# Fitting a minibinder to a Flavobacteriaceae sugar-binding protein

The target, a sugar-binding protein from Flavobacteriaceae or possibly one domain of it: MKKIIFTLTFLLATIASFSQNLTQKYNSYLERTEFYDSSGKMVAYAKENTYLNRTEYYDSYGKLIKYETNNQYLNRTETYDSSGRQQGYEKNNSYLNQNETYNQSGQQQLTKKWNEYLKRYEVYDSFGKMRGYYTYNSYLKQWDYTSASY

The starting design, a 94-residue helical minibinder: DEALKAVIRFLLSFAQKNLNDLEKKPSSDDVNKLIKAFRETIKAADKYMDKLDNLASPAIINDAKDKLLKAMIKLIAALEDYDKKQDAAADDNQ

A model of the two together, with the target as the first chain:
Amino acid sequence: MKKIIFTLTFLLATIASFSQNLTQKYNSYLERTEFYDSSGKMVAYAKENTYLNRTEYYDSYGKLIKYETNNQYLNRTETYDSSGRQQGYEKNNSYLNQNETYNQSGQQQLTKKWNEYLKRYEVYDSFGKMRGYYTYNSYLKQWDYTSASY
Amino acid sequence: DEALKAVIRFLLSFAQKNLNDLEKKPSSDDVNKLIKAFRETIKAADKYMDKLDNLASPAIINDAKDKLLKAMIKLIAALEDYDKKQDAAADDNQ
């Protein structure tokens, strides 16, 4: 048991130490948005597919990861995996002035809401607990996520 | 990014091996609690890997990470409790 506890404690500390904000850059020659990790390595890119009317996300090897499409009939953005299985959707709730993220079963997972006083987007779970927030990084011209909870 | 995924794959393999060993033991409340904690950790790790592989938003990735870390904390606590009970039982048999 003690070796198992030690190994799990080490893995927990290691996983907890990783931070995940990617740098986005538009490449006008390849007509794609490129995503870079903290070491400067491209890990993914996104392209518009006008024939299929969707945004496609690829890993650095060119393998399709996921795609997004606007469903005009349900007024929502749907996300699908590379096999075409729906992973979830998001929609704007204009009554509450918030963006809502749902899983494939239609259960609300996260809510993103603008805080005008703090100039940030706050992210809440389905129980109303703030999980983190996006602040604008003017140097990189992108929104960076900070976890508010352990 | 590849380093994090390698760590998660190791966790999955390590947890599955220990789960398999526990499932060979005679059923008891203490063993069943550990089995459940390992299964929940494996499920959370699989979900976190899925969000990383599918380039989910930072909020979704961090939510999956938080759930994995919480499951791991519960598993470690359950293992510590189990280990204390085994030590106490050994002392009583002296």
């Amino acid at each position: 048991m003690k070796k198992i506890i030690f190994t799990l404690t080490f893995l927990l500390a290691t996983i907890a130490s990783f931070s995940q904000n990617l740098t986005q850059k538009y490449n006008s020659y390849l007509e794609r948005t490129e995503f870079y990790d903290s070491s400067g390595k491209m890990v993914a890119y996104a392209k518009e597919n006008t024939y299929l009317n969707r945004t496609e996300y690829y890993d650095s090897y060119g393998k399709l990861i996921k795609y997004e499409t606007n469903n005009q009939y349900l007024n929502r953005t749907e996300t699908y995996d590379s096999s075409g299985r729906q992973q979830g959707y998001e929609k704007n709730n204009s009554y509450l002035n918030q963006n809502e993220t749902y899983n494939q079963s239609g259960q609300q997972q996260l809510t993103k809401k603008w805080n005008e006083y703090l100039k940030r987007y706050e992210v809440y779970d389905s129980f109303g607990k703030m999980r983190g927030y996006y602040t604008y990084n003017s140097y990189l011209k992108q929104w960076d996520y900070t976890s508010a909870s352990y | 990014d590849e380093a994090l995924k390698a760590v998660i794959r190791f966790l999955l393999s390590f947890a599955q091996k220990n789960l398999n060993d526990l499932e060979k033991k005679p059923s008891s409340d203490d063993v069943n609690k550990l089995i459940k904690a390992f299964r929940e950790t494996i499920k959370a790790a699989d979900k976190y890997m899925d969000k990383l592989d599918n380039l989910a938003s930072p909020a979704i990735i961090n939510d999956a990470k938080d759930k994995l870390l919480k499951a791991m904390i519960k598993l470690i606590a359950a293992l510590e409790d189990y280990d204390k009970k085994q030590d106490a039982a050994a002392d009583d048999n002296q």

The site has two parts. The target's greasy N-terminal helix lies against binder helices 1 and 3. A strand surface bearing the target's Leu110, Val123, Arg131, Tyr134 and Tyr145 meets the start of binder helix 3 and the loop before it.

Every structure and outcome here is a model's prediction, untested at the bench. Each round mutates the template, meaning the best design so far, and is judged against it.

## Along the target helix and its neighboring strands

The first round, P58K with D83N, is expected to reduce affinity sharply. Binder Lys58 keeps proline's contacts with the target's Tyr134 and Tyr145 and adds a hydrogen bond to the Trp143 backbone. Binder Asn83, being neutral, gives up aspartate's salt bridge to target Lys2. Either that loss or the removal of a rigid proline at the start of helix 3 could be responsible.

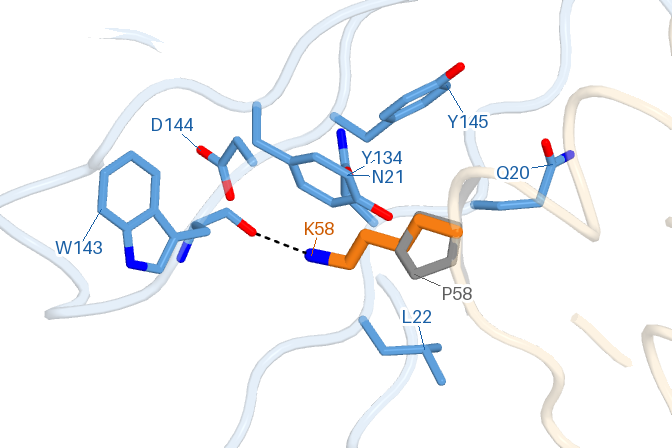
P58K near target Tyr134, Trp143 and Tyr145, with the old side chain gray, the new one orange and target residues blue. Throughout, dashed lines are the polar contacts of just the one model drawn; some don't hold up in repeat predictions, and the text doesn't count them.

F10M, L11E, K70M and L79Y together are expected to make a much weaker binder. Binder Met10 loses phenylalanine's hold on target Leu11, and Tyr79 trades target Met1 for Ile4. Binder Glu11 finds hydrogen bonds but puts a charge against the target's Leu8 and Leu11. That probably costs more than is gained by removing binder Lys70 from beside the target's positive Lys129 and Arg131.

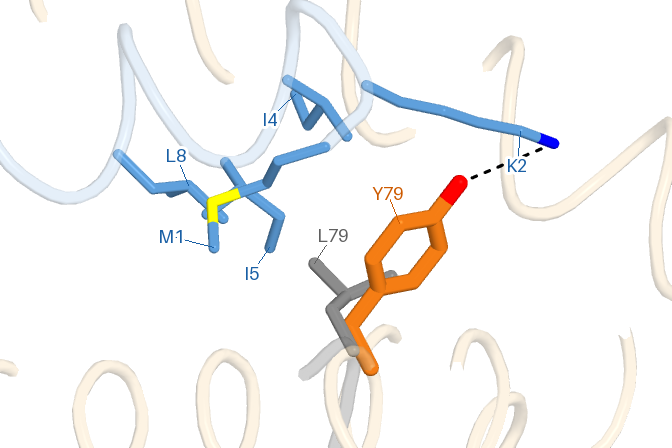
L79Y beside target Met1, Ile4, Ile5 and Leu8.

With F14W, L55Y, D63S and L69H, expected affinity falls steeply, and the model cannot place the binder reliably. In the template, binder Phe14 and Leu69 grip the target helix, while Leu55 rests on the target's Phe35, Ala44 and Tyr57. Larger or more polar groups may not fit there, but no one mutation can be blamed.

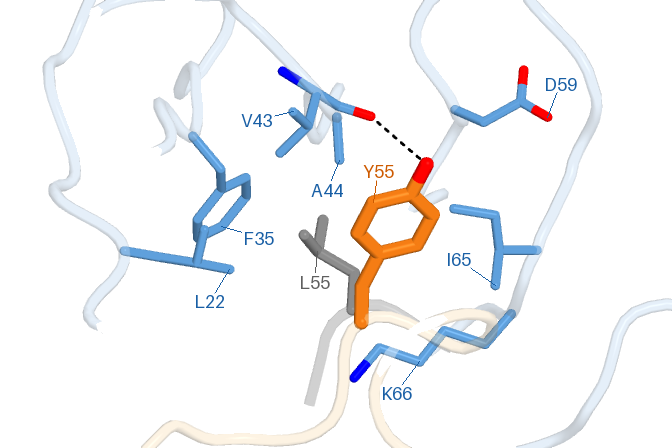
L55Y among target Phe35, Ala44, Ile65 and Lys66.

## Around target Leu110 and Tyr134

The pair D53N and I60L is expected to enhance affinity, and it becomes the template. Binder residue 53 only grazes target Ile65 before and after. Binder Leu60 now settles against target Leu110, which isoleucine merely brushed. Leucine's shape and greater helix preference offer a plausible explanation, though the two mutations are not separated.

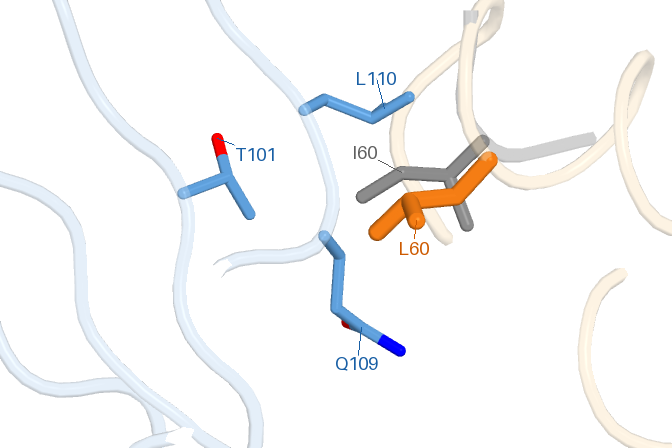
I60L facing target Thr101, Gln109 and Leu110.

Combining Y48L with A59G is expected to give a far weaker binder. Binder Leu48 cannot make tyrosine's hydrogen bond to target Gln20. Binder Gly59 loses alanine's packing on the target's Val123 and Tyr145, along with its backbone hydrogen bond to Tyr134.

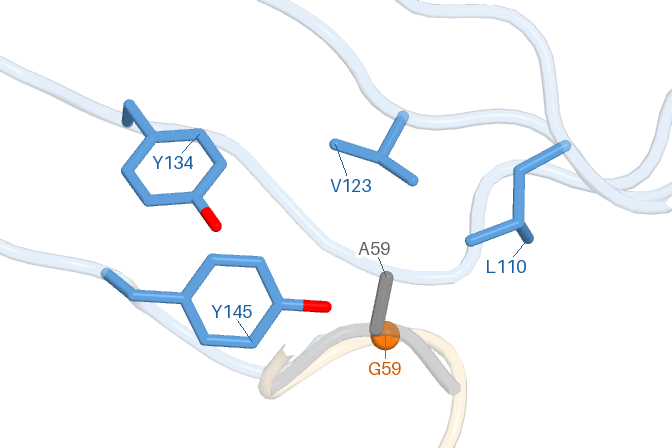
A59G amid target Leu110, Val123, Tyr134 and Tyr145.

S57E alone is expected to produce a stronger binder and is carried forward. The serine in this binder loop hardly reached target Tyr134. Glutamate hydrogen-bonds to it, lies against target Leu110 and forms a salt bridge with target Lys112. These gains apparently outweigh the like charge of target Glu90 nearby and the loss of binder Ala59's hydrogen bond to Tyr134.

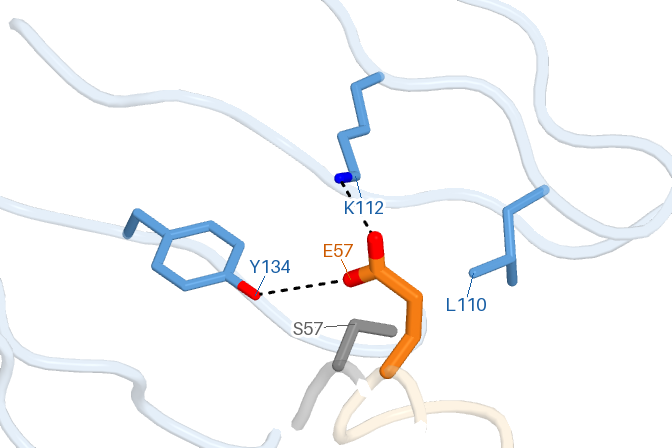
S57E with target Leu110, Lys112 and Tyr134.

## Helix 3, from target Arg131 to the hydrophobic face

The next round brings D1S, N62S, D63M and K67D, which are expected to enhance affinity; all four join the template. Binder Met63 packs against the target's Asp125 and Arg131, where aspartate made only a glancing contact, and its backbone hydrogen-bonds to Arg131. Binder Asp67 forms a salt bridge with that arginine, whereas lysine had no stable partner.

Binder Ser62 exchanges a hydrogen bond to target Ser147 for packing on Tyr145, Ser1 gives up contact with target Val43, and Ala59 regains its bond to target Tyr134. A better match to the arginine is an attractive explanation, but the credit belongs to the set.

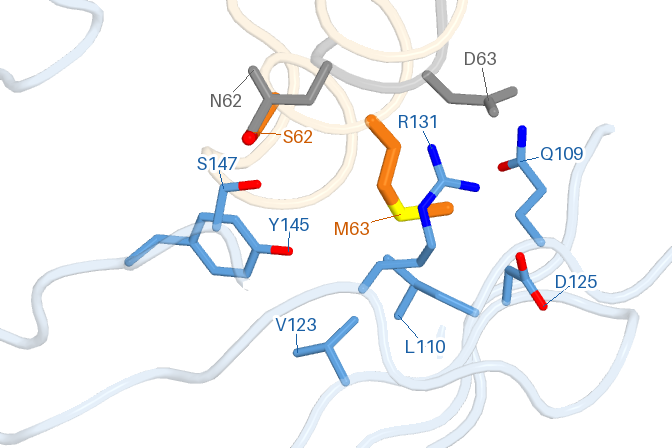
D63M and N62S near target Asp125, Arg131, Tyr145 and Ser147.

A large drop in affinity is expected from M72W. Binder Trp72 keeps methionine's contacts with the target's Leu11, Leu12 and Ile15, and even hydrogen-bonds to the Leu8 backbone. But binder Leu69 comes off the target's Ile15 and Ala16, and binder Ile73 comes off Leu12. The rigid ring seems to wedge its neighbors away.

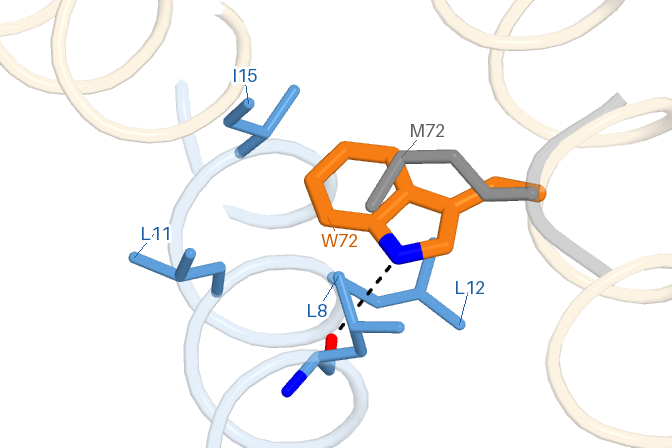
M72W against target Leu8, Leu11, Leu12 and Ile15.

The design carrying L52E, A59V, L60P and M72R is expected to be a much weaker binder, and its placement is too uncertain to read contacts from. Chemistry suggests several liabilities in the binder: valine may crowd Ala59's niche, proline could distort helix 3, and arginine brings charge to the greasy patch Met72 covered.

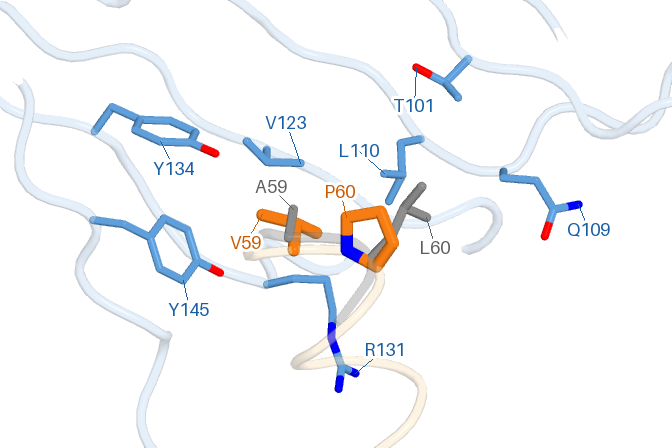
A59V and L60P beside target Leu110, Val123, Tyr134 and Tyr145.

E57F, S62F, Y82F and D83T are expected to reduce affinity severely, again leaving no trustworthy model of the complex. The new side chains cannot make the salt bridges from binder Glu57 to target Lys112 or from binder Asp83 to target Lys2. A phenyl ring may also be too bulky where binder Ser62 met target Tyr145.

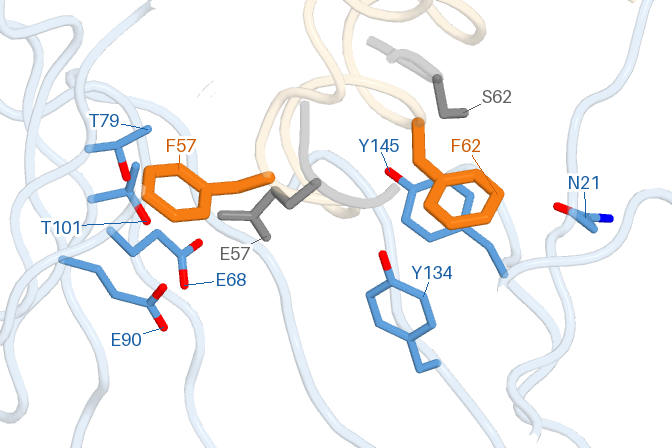
E57F and S62F near target Glu90, Thr101, Tyr134 and Tyr145.

Introducing L60H, M63V, D67T and E80D is expected to yield a markedly weaker binder. Binder His60 still meets target Leu110, but Val63 loses target Asp125 and the backbone bond to Arg131, and Thr67 loses the salt bridge. The shorter binder Asp80 scarcely reaches target Ile5. The hydrogen bonds from binder Glu57 and Ala59 to target Tyr134 also disappear.

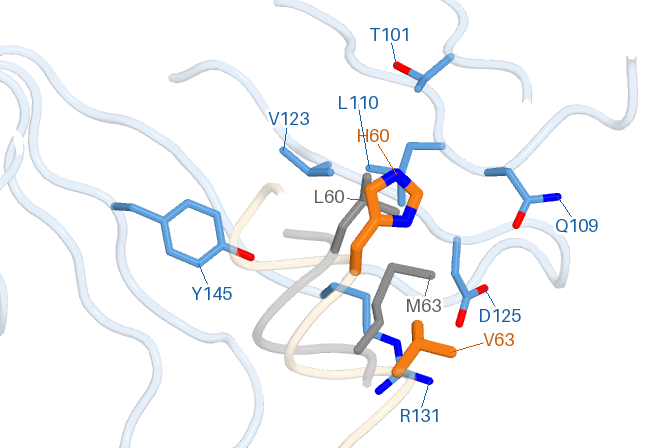
M63V and L60H with target Gln109, Leu110, Asp125 and Arg131.

## Across both faces of the site

Affinity is expected to fall a long way with Y48K, D66E, D67Y and L79I. Binder Lys48 drops the hydrogen bond to target Gln20. Binder Glu66 leaves the target's Ser147 and Ser149 to take over the Arg131 salt bridge that Tyr67 cannot make. Binder Ile79 keeps leucine's partners, target Met1 and Ile5, but the whole binder shifts and helix 1 rearranges its contacts, which obscures the cause.

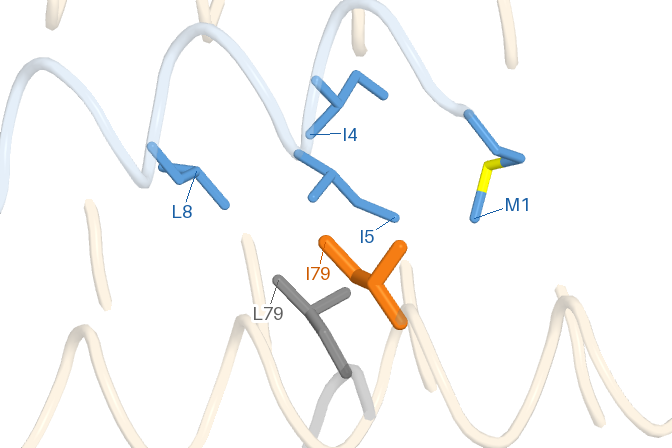
L79I beside target Met1, Ile4, Ile5 and Leu8.

S1T, F10M, L52N and D67E are expected to reduce affinity. Binder residues 1 and 52 lose contacts that were already marginal, and Met10 only skims target Leu11, which phenylalanine covered. Binder Glu67 retains the charge but not the salt bridge to target Arg131, suggesting that side-chain length matters too.

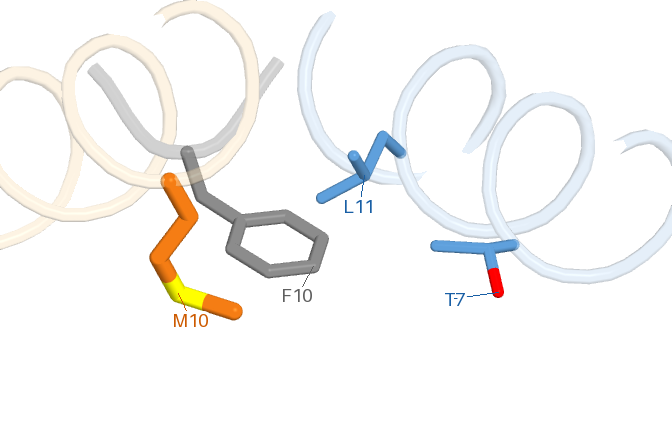
F10M next to target Thr7 and Leu11.

On its own, A59G is expected to make a far weaker binder. Without the methyl group, binder residue 59 no longer nestles among the target's Val123, Tyr134 and Tyr145. Its bond to Tyr134 goes, as do Glu57's bond to that tyrosine and Met63's to target Arg131. Glycine probably leaves a cavity and loosens the helix, and it could alone account for the earlier result with Y48L.

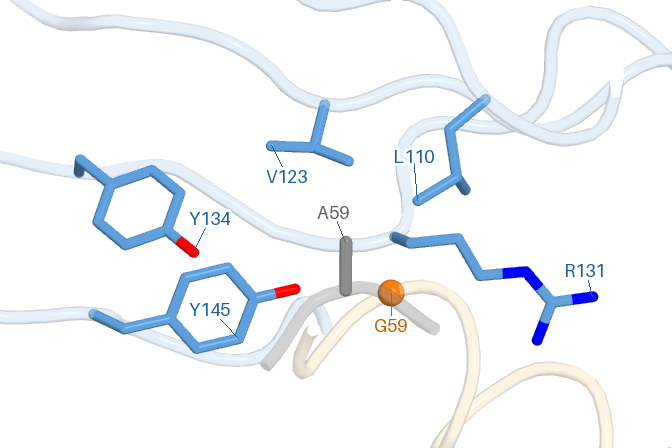
A59G with target Val123, Arg131, Tyr134 and Tyr145.

F10Y, E57K, L60F and Y82F are expected to leave affinity about unchanged, so the template stays. The ring swaps at binder positions 10 and 82 preserve contact with target Leu11 and Met1, respectively. Binder Lys57 abandons the target's Lys112 and Tyr134 but pairs with Glu90, while Phe60 spreads over the target's Thr101, Gln109 and Leu110. These new contacts may offset the looser hold on Tyr134.

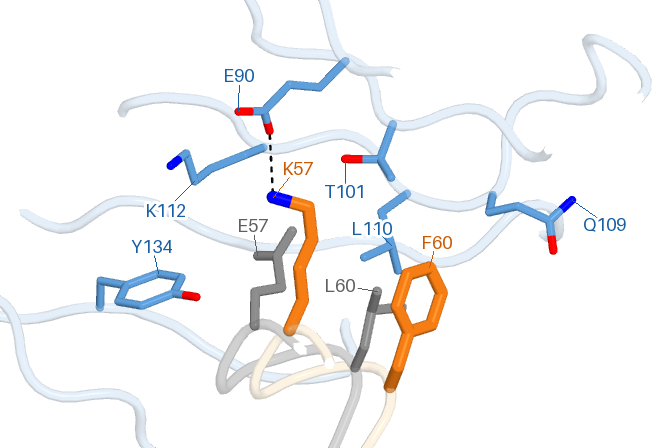
E57K and L60F among target Glu90, Thr101, Leu110 and Lys112.

For L60K with I73V, the expected result is a much weaker binder. Binder Lys60 still touches target Leu110, and Val73 still touches target Leu12, so the direct contacts explain little. Elsewhere, binder Glu57 and Pro58 lose target Tyr134, and binder Tyr48 loses target Gln20.

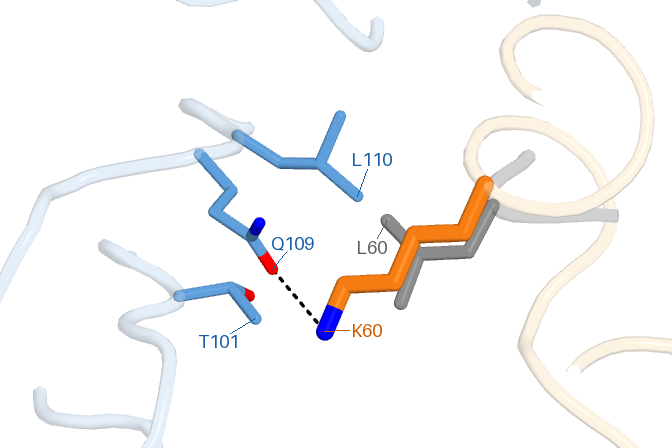
L60K facing target Thr101, Gln109 and Leu110.

## What the target asks of a binder

The best design carries D1S, D53N, S57E, I60L, N62S, D63M and K67D. It is expected to be a much stronger binder than the starting design, and its interface is modelled with confidence.

Its sequence: SEALKAVIRFLLSFAQKNLNDLEKKPSSDDVNKLIKAFRETIKAADKYMDKLNNLAEPALISMAKDDLLKAMIKLIAALEDYDKKQDAAADDNQ

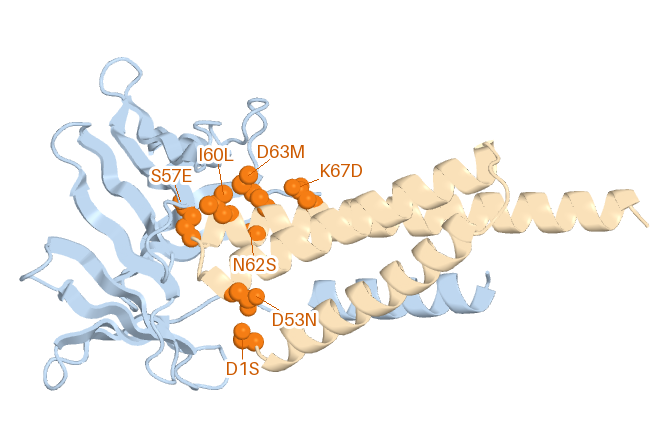
The whole final complex, with the target pale blue, the binder pale orange and side chains that differ from the start as orange spheres.

Along the target helix, the predictions favor keeping a close-fitting hydrophobic face: binder Val7, Phe10, Leu11, Phe14, Leu69, Met72, Ile73, Ile76 and Leu79. Flexible methionine suits position 72 far better than tryptophan. At the edges, the favored designs retain binder Asp83 against target Lys2 and binder Tyr48 against target Gln20.

On the strands, they favor alanine at binder position 59 and a charged residue at 57, either glutamate for target Lys112 or, with accompanying changes, lysine for target Glu90. Leucine, or perhaps phenylalanine, at binder position 60 covers target Leu110. Binder Met63 and Asp67 suit target Arg131, although their support comes from grouped mutations.

The clearest things to avoid are glycine at binder position 59 and tryptophan at 72. With less certainty, the predictions also argue against putting charge on the hydrophobic face or giving up the salt bridges to target Lys2 and Arg131.